Side-chain edits in a minibinder against a PTS EIIA type-4 domain-containing protein

The target was a PTS EIIA type-4 domain-containing protein from Erysipelotrichales, possibly a single domain of it: MKILLLSHGMFARELVNSCMFIVQNAIEIEAICLDEEGIDKFSKKLNSYLNKNKDSSILFFCDLKHGSPYNQLLINLLTNEVKDYRIISGMNLPMLLQAITMREVTKDLNEIAIKVNEAGIEGVCLDEQEE

The starting design was a 73-residue minibinder: SAERAAMIKRIRELAPTLRQLVEEKKDDPRAADTVNTSREALDIVENLMEGFTLEQAERLFGLMQVLVEALQQ

Predicted complex (target, then binder):
Amino acid sequence: MKILLLSHGMFARELVNSCMFIVQNAIEIEAICLDEEGIDKFSKKLNSYLNKNKDSSILFFCDLKHGSPYNQLLINLLTNEVKDYRIISGMNLPMLLQAITMREVTKDLNEIAIKVNEAGIEGVCLDEQEE
Amino acid sequence: SAERAAMIKRIRELAPTLRQLVEEKKDDPRAADTVNTSREALDIVENLMEGFTLEQAERLFGLMQVLVEALQQ
Repeated sequence: MKILLLSHGMFARELVNSCMFIVQNAIEIEAICLDEEGIDKFSKKLNSYLNKNKDSSILFFCDLKHGSPYNQLLINLLTNEVKDYRIISGMNLPMLLQAITMREVTKDLNEIAIKVNEAGIEGVCLDEQEE
Repeated sequence: SAERAAMIKRIRELAPTLRQLVEEKKDDPRAADTVNTSREALDIVENLMEGFTLEQAERLFGLMQVLVEALQQ
């Protein structure tokens, strides 16, 4: 299973860097960032990735549902041969850490995506105030 | 299927609205990325949509609605 992070600006790259700081064995994880070069260059990088990995299972992470990176991913998937994928939005570090752990345990992409989503929700916590 | 044909018809009916918004916003640098993604969606409508499954057509339609909303602000 391969992992691709997509974001406005460098968030996806820096999230991968933070993950690699914690976990030494973070292979098959890539980031494509929408920057000042614009969506056309982003789309070309994305298509290159999708073509190279068309026979792989892929877990996509997006920073924002229906943000420009997310929308472009949906467009490019419509014209690409990748068949086995799931998309999670609102990405955070707990999600990425869980994805790395789960892919060593199972090849079931649906099960991985569900557990990754749960870890992301559980990783967002407002500490209780003392009375 | 009849469901596929109905969805393709809805896409074709939405396309003029998206095309008009692209034309209105083409010179706005704040909309440049959305304009470019919208042009790709319109190219898919013209060149590729006939071969789509119902699921692919539904995804394209949903995305076009989002793009229309984004360009309308």

The site centred on a helical stretch of the target, with polar Ser68, Asn71 and Gln72 followed by Leu74, Ile75, Leu78 and Thr79, a largely hydrophobic group. Target Ile39, Asp40, His66 and Tyr85 lay around it. The binder faced this surface with its second and third helices and the loop between them. Every structure and every effect on binding described here was computed, and none was measured.

The first design changed binder Ile44 to Arg, Leu60 to Pro and Leu63 to Val, for a large predicted loss. Ile44 had rested against target Ile75 and Thr79, Leu60 against Leu78, and Leu63 against Asn71 and Ile75. The variant could not be placed reliably on the target. A charge in a hydrophobic contact and a proline within the third helix were both plausible causes, but neither was tested alone.

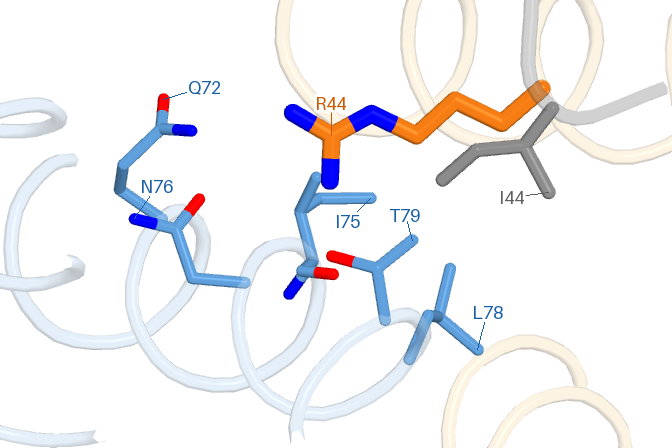
Binder Ile44 to Arg, with the old side chain in gray, the new one in orange, and target Gln72, Ile75, Asn76, Leu78 and Thr79 in blue. Dashes in these pictures mark polar contacts in a single prediction; the text goes by what most predictions agree on, which may be fewer bonds.

Changing binder Thr37 to Ile, in the second helix, brought a predicted gain over the start. Threonine had made a hydrogen bond to target Gln72, whereas isoleucine lay against Ser68, Asn71, Gln72 and Ile75. A close approach between two negative charges, binder Glu40 and target Asp40, also disappeared. The broader packing was probably worth more than the hydrogen bond it replaced, and Ile37 was carried forward.

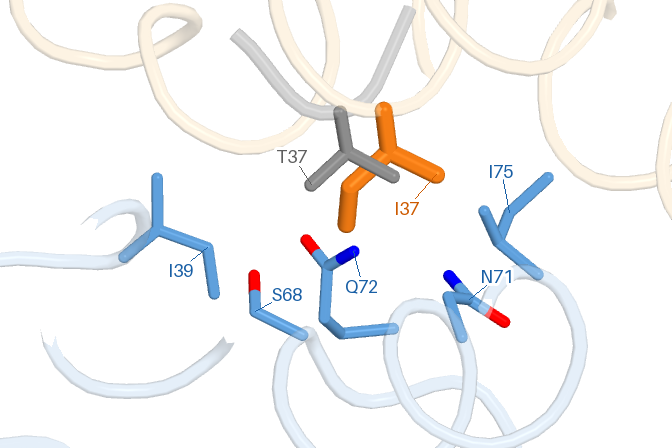
Binder Thr37 to Ile among target Ile39, Ser68, Asn71, Gln72 and Ile75.

Binder Ala41 to Ile, Phe52 to Ile and Leu67 to Val together gave a large predicted loss against the best design so far. Ala41 and Leu67 had only grazed target Ile75 and Asn71, respectively, while Phe52 in the loop had leaned on Leu78. No dependable model of the complex emerged. Isoleucine may have been too bulky for the space alanine occupied, although the contacts did not identify a cause.

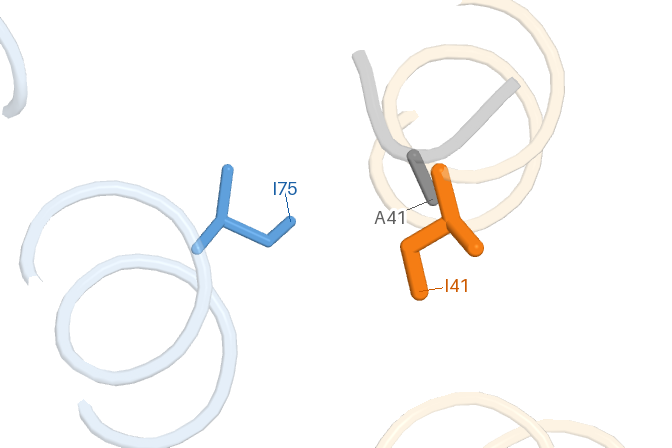
Binder Ala41 to Ile beside target Ile75.

Binder Gln56 to Lys, in the third helix, produced a predicted gain. Glutamine had touched target Leu78, and lysine kept that contact while adding a hydrogen bond to the Leu78 backbone. Lysine can lay its hydrocarbon stem along a leucine and still reach a carbonyl oxygen with its amino group, which may explain the fit. Lys56 joined Ile37 in the best design so far.

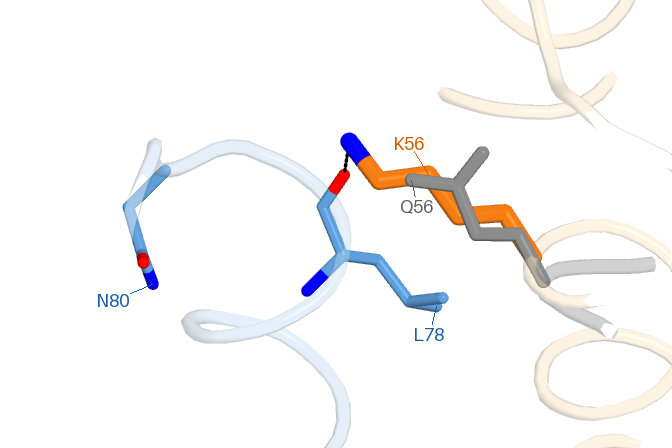
Binder Gln56 to Lys with target Leu78 and Asn80.

The next design combined binder Ile44 to Met, Arg59 to Pro and Leu60 to Val, and the result was a large predicted loss. Ile44 had covered target Ile75, Leu78 and Thr79, Arg59 had hydrogen-bonded to Tyr85, and Leu60 had met Leu78. The variant's position was too uncertain to assign new contacts. Proline, which lacks the backbone NH that a helix uses for hydrogen bonding, was again a suspect, though its effect could not be separated from the others.

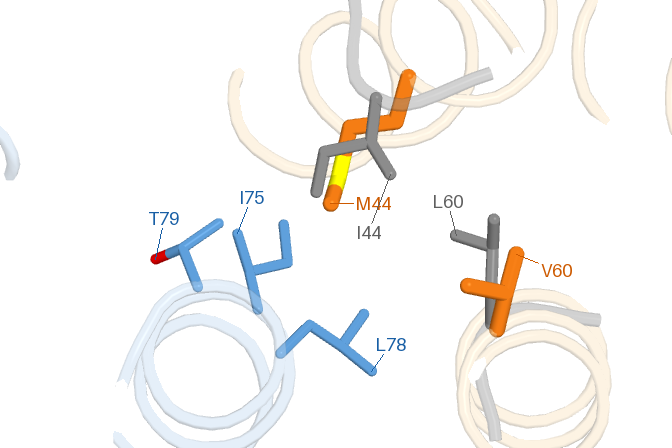
Binder Ile44 to Met and Leu60 to Val with target Ile75, Leu78 and Thr79.

On its own, binder Ile44 to Tyr caused a large predicted loss. Tyrosine still reached target Ile75, Leu78 and Thr79 from the second helix, and even added a hydrogen bond to Thr79, so the contacts did not explain the result. Perhaps the large, polar-tipped ring fitted this patch less well than a compact aliphatic group.

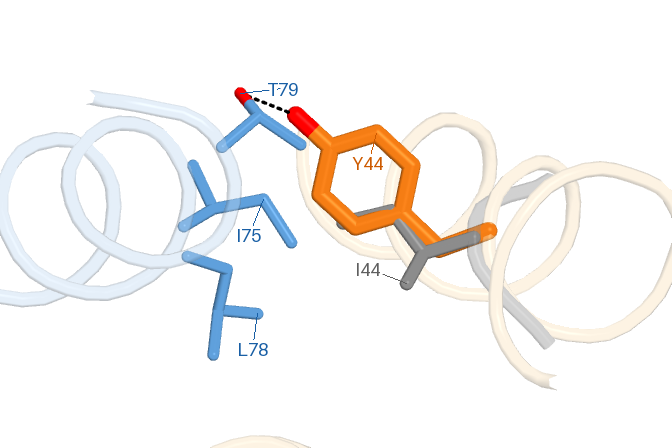
Binder Ile44 to Tyr facing target Ile75, Leu78 and Thr79.

Three edits along the binder's second helix, Asp33 to Trp, Ile37 to His and Ile44 to Glu, led to a large predicted loss. Asp33 had contacted target Ile39 and hydrogen-bonded to Ser68, and the two isoleucines had lain along the target from Ser68 to Thr79. The variant had no trustworthy placement. Putting polar groups at both positions that shared target Ile75 was a likely difficulty, but the bulky tryptophan could also have contributed.

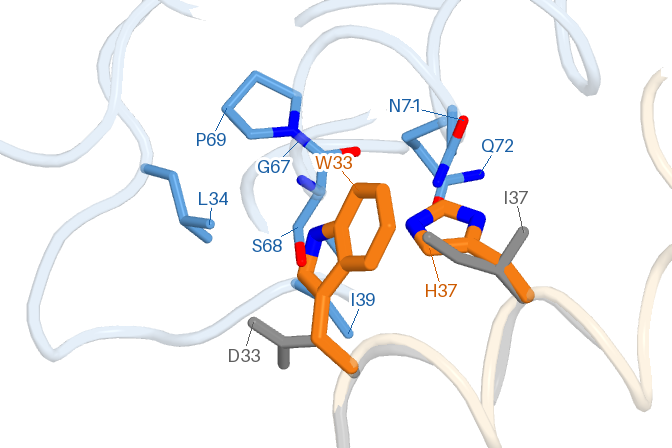
Binder Ile37 to His and Asp33 to Trp, superimposed on the earlier design's pose, with target Ile39, Ser68, Asn71 and Gln72.

Binder Leu63 to Val, now made alone, left predicted binding about the same. Like leucine, valine met target Asn71, Leu74 and Ile75, although binder Glu40 again came close to target Asp40. This suggested that the valine had not been the main problem in the first design. Leu63 was retained.

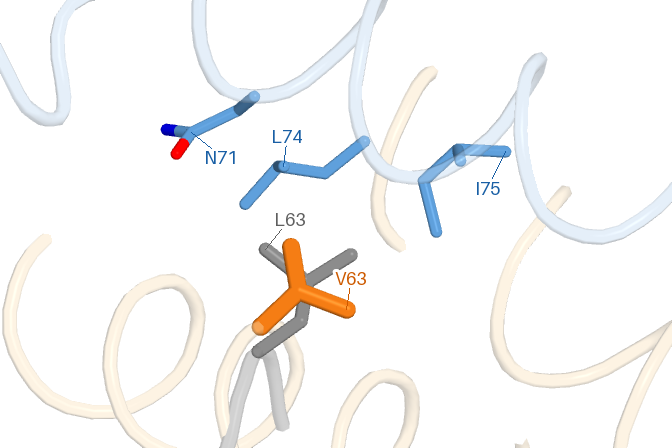
Binder Leu63 to Val with target Asn71, Leu74 and Ile75.

At the same third-helix position, Leu63 to Thr also made no appreciable predicted difference. Threonine kept the contact with target Ile75 but lost those with Asn71 and Leu74. Those contacts apparently contributed little from this position, which accepted a smaller and more polar side chain. The best design so far was unchanged.

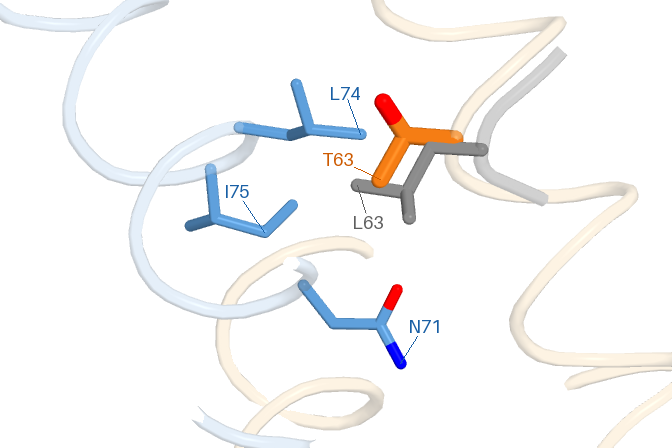
Binder Leu63 to Thr with target Asn71, Leu74 and Ile75.

Binder Arg59 to Met, also in the third helix, yielded a large predicted gain. Arginine's hydrogen bond to target Tyr85 gave way to methionine packing against Leu74 and Leu78. A flexible, uncharged side chain probably covered these leucines without the cost of drawing a charged group away from water. Met59 was carried forward with Ile37 and Lys56.

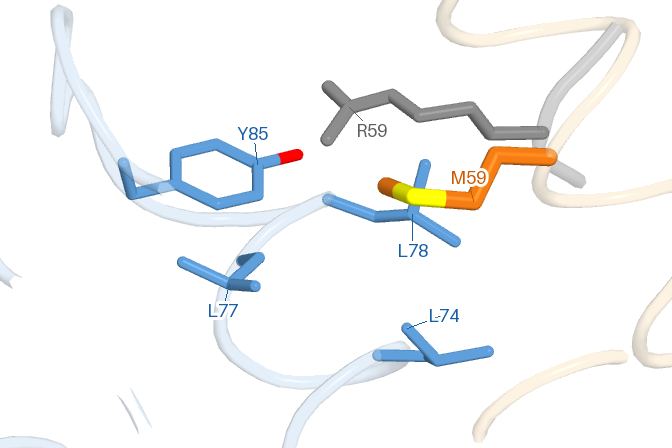
Binder Arg59 to Met among target Leu74, Leu77, Leu78 and Tyr85.

In the binder's loop, Phe52 to Ile alone was neither a predicted gain nor a loss. The ring had touched target Leu78, while isoleucine made no consistent contact with the target. Binder Lys56 acquired a hydrogen bond to the backbone of target Asn80, which may have compensated. This edit therefore seemed unlikely to explain the earlier result in which it accompanied Ile41 and Val67. Phe52 stayed.

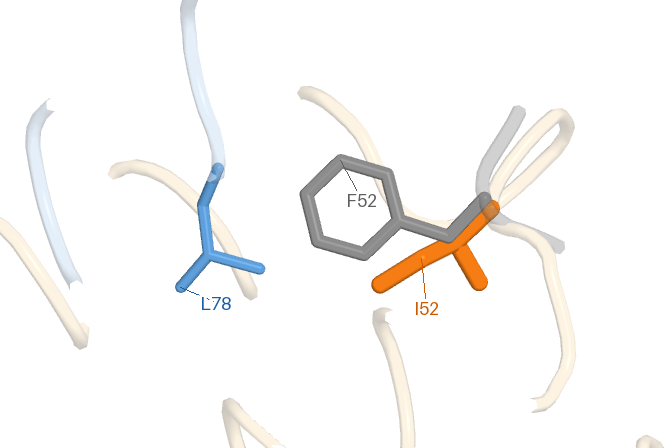
Binder Phe52 to Ile near target Leu78.

With binder Leu48 to Asn, in the second helix, came a predicted loss. Leucine had only brushed target Thr79, and asparagine had no lasting contact, so the interface changes offered little explanation. Leucine may have helped support the binder's own structure, since asparagine is both more polar and less favorable in a helix.

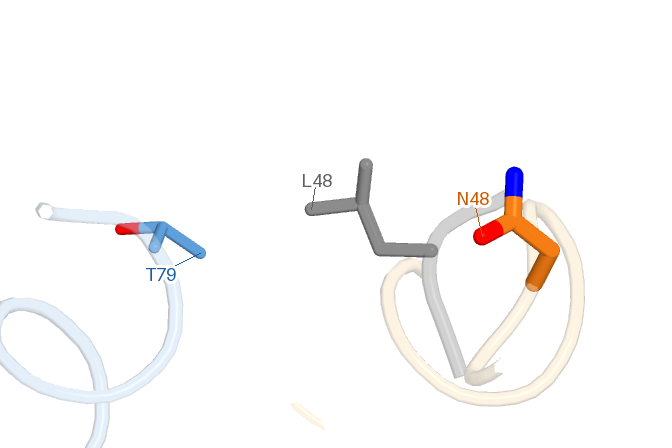
Binder Leu48 to Asn near target Thr79.

A design with binder Arg10 to Glu, Arg19 to Lys and Ala57 to Leu was predicted to bind about as well as the best design so far. The first two positions sat in the first helix and the other in the third. None engaged the target before or after, which probably explained why even a charge reversal mattered so little. The edits were not kept.

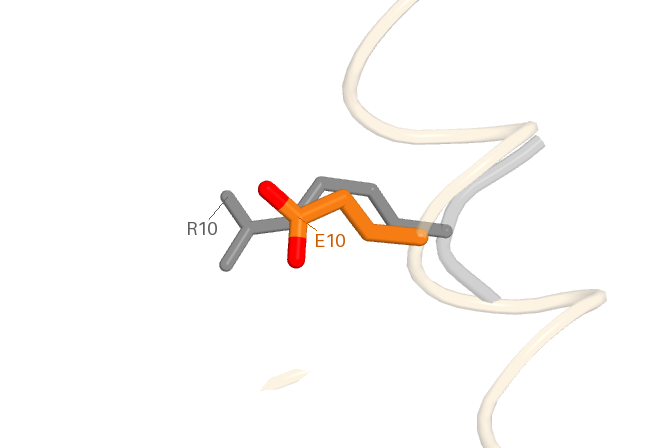
Binder Arg10 to Glu, with no target residue near enough to be drawn.

Binder Glu40 to Phe, Phe52 to Arg and Met59 to Ile resulted in a large predicted loss. Glu40 had hydrogen-bonded to target Gln72 and rested on Ile75, Phe52 had met Leu78, and Met59 had covered Leu74 and Leu78. The new complex could not be modelled with confidence. The removal of a hydrogen-bonding group, a new charge near Leu78 and the branching at position 59 could each have played a part.

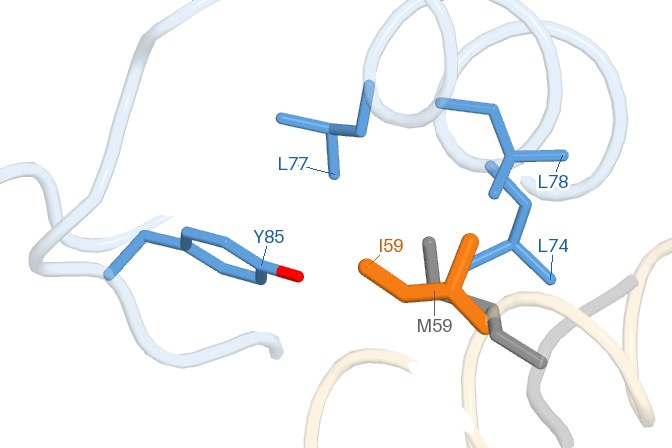
Binder Met59 to Ile among target Leu74, Leu77, Leu78 and Tyr85.

Binder Asn36 to Ser, Glu40 to Gln and Ala70 to Gln together gave a predicted gain. Asn36 had lain against target Ile39, whereas serine only skimmed Ile39 and Asp40. Binder Gln40 preserved the hydrogen bond to target Gln72 and the contact with Ile75, without a negative charge in the vicinity of target Asp40. In the third helix, where Ala70 had made no regular contact, glutamine hydrogen-bonded to target Asn71 and the backbone of His66. Binder Asp33 also shifted its packing from target Ile39 to Ser68. The new hydrogen bonds and reduced repulsion were both reasonable explanations, but no edit was isolated, and all three were carried forward.

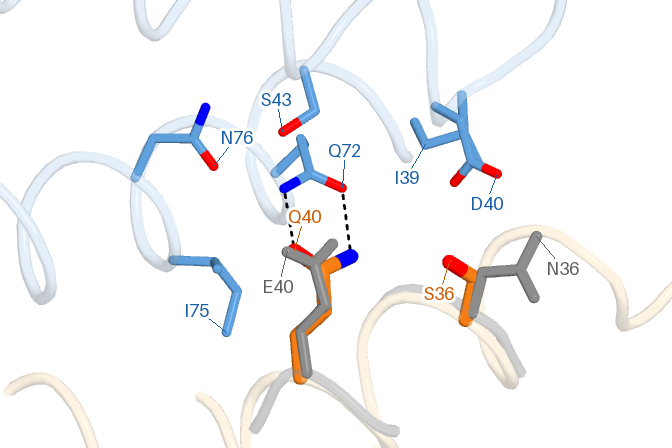
Binder Glu40 to Gln and Asn36 to Ser with target Ile39, Asp40, Gln72 and Ile75.

After binder Ser36 to Tyr, predicted binding was essentially unchanged. The ring made fuller contact with target Ile39 and Asp40, and binder Asp33 regained its contact with Ile39, but binder Ile37 lost touch with target Gln72. These changes may have offset each other, or this edge of the interface may have mattered little. Ser36 remained.

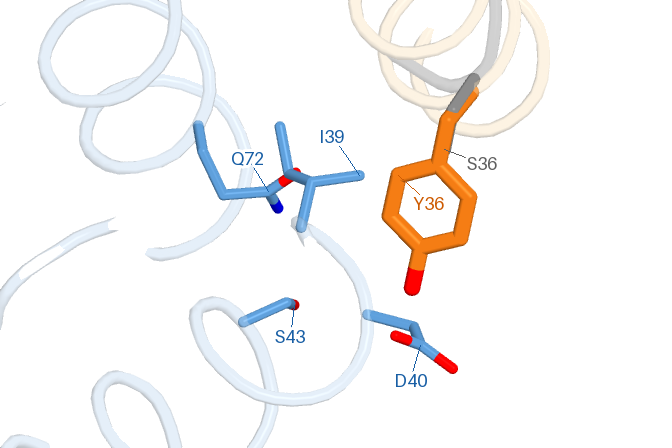
Binder Ser36 to Tyr with target Ile39, Asp40, Ser43 and Gln72.

The best design of the series, a large predicted gain over the start, carried Ser36, Ile37, Gln40, Lys56, Met59 and Gln70: SAERAAMIKRIRELAPTLRQLVEEKKDDPRAADTVSISRQALDIVENLMEGFTLEKAEMLFGLMQVLVEQLQQ

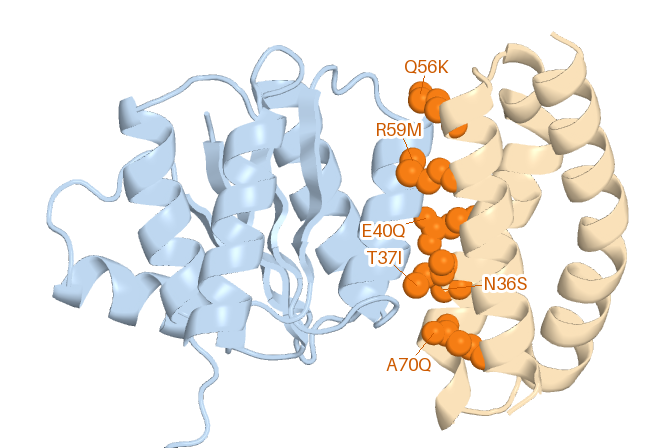
The whole final complex, with the target in pale blue, the binder in pale orange and the side chains that differ from the start as orange spheres.

Against this target, the predictions favored nonpolar, nonaromatic side chains along the central helical stretch. Binder Ile37 spanned target Ser68 to Ile75, binder Ile44 covered Ile75, Leu78 and Thr79, and binder Met59 lay on Leu74 and Leu78, accompanied by binder Leu60. At positions 37 and 59, packing was preferred to the original hydrogen bond. Around that core, the predictions favored long polar side chains. Binder Lys56 reached the backbone of target Leu78 and Asn80 and formed a salt bridge with Glu81 in the final model. Glutamines at binder positions 40 and 70, favored as a set with Ser36, supplied hydrogen bonds to target Gln72, Asn71 and His66.

Binder positions 36, 52 and 63 tolerated the single edits tried, whereas the predictions argued against tyrosine at 44 and asparagine at 48. Less certainly, because the evidence came from combined edits, they also argued against proline in the third helix, added bulk at 41, and charged or polar replacements for the isoleucines at 37 and 44.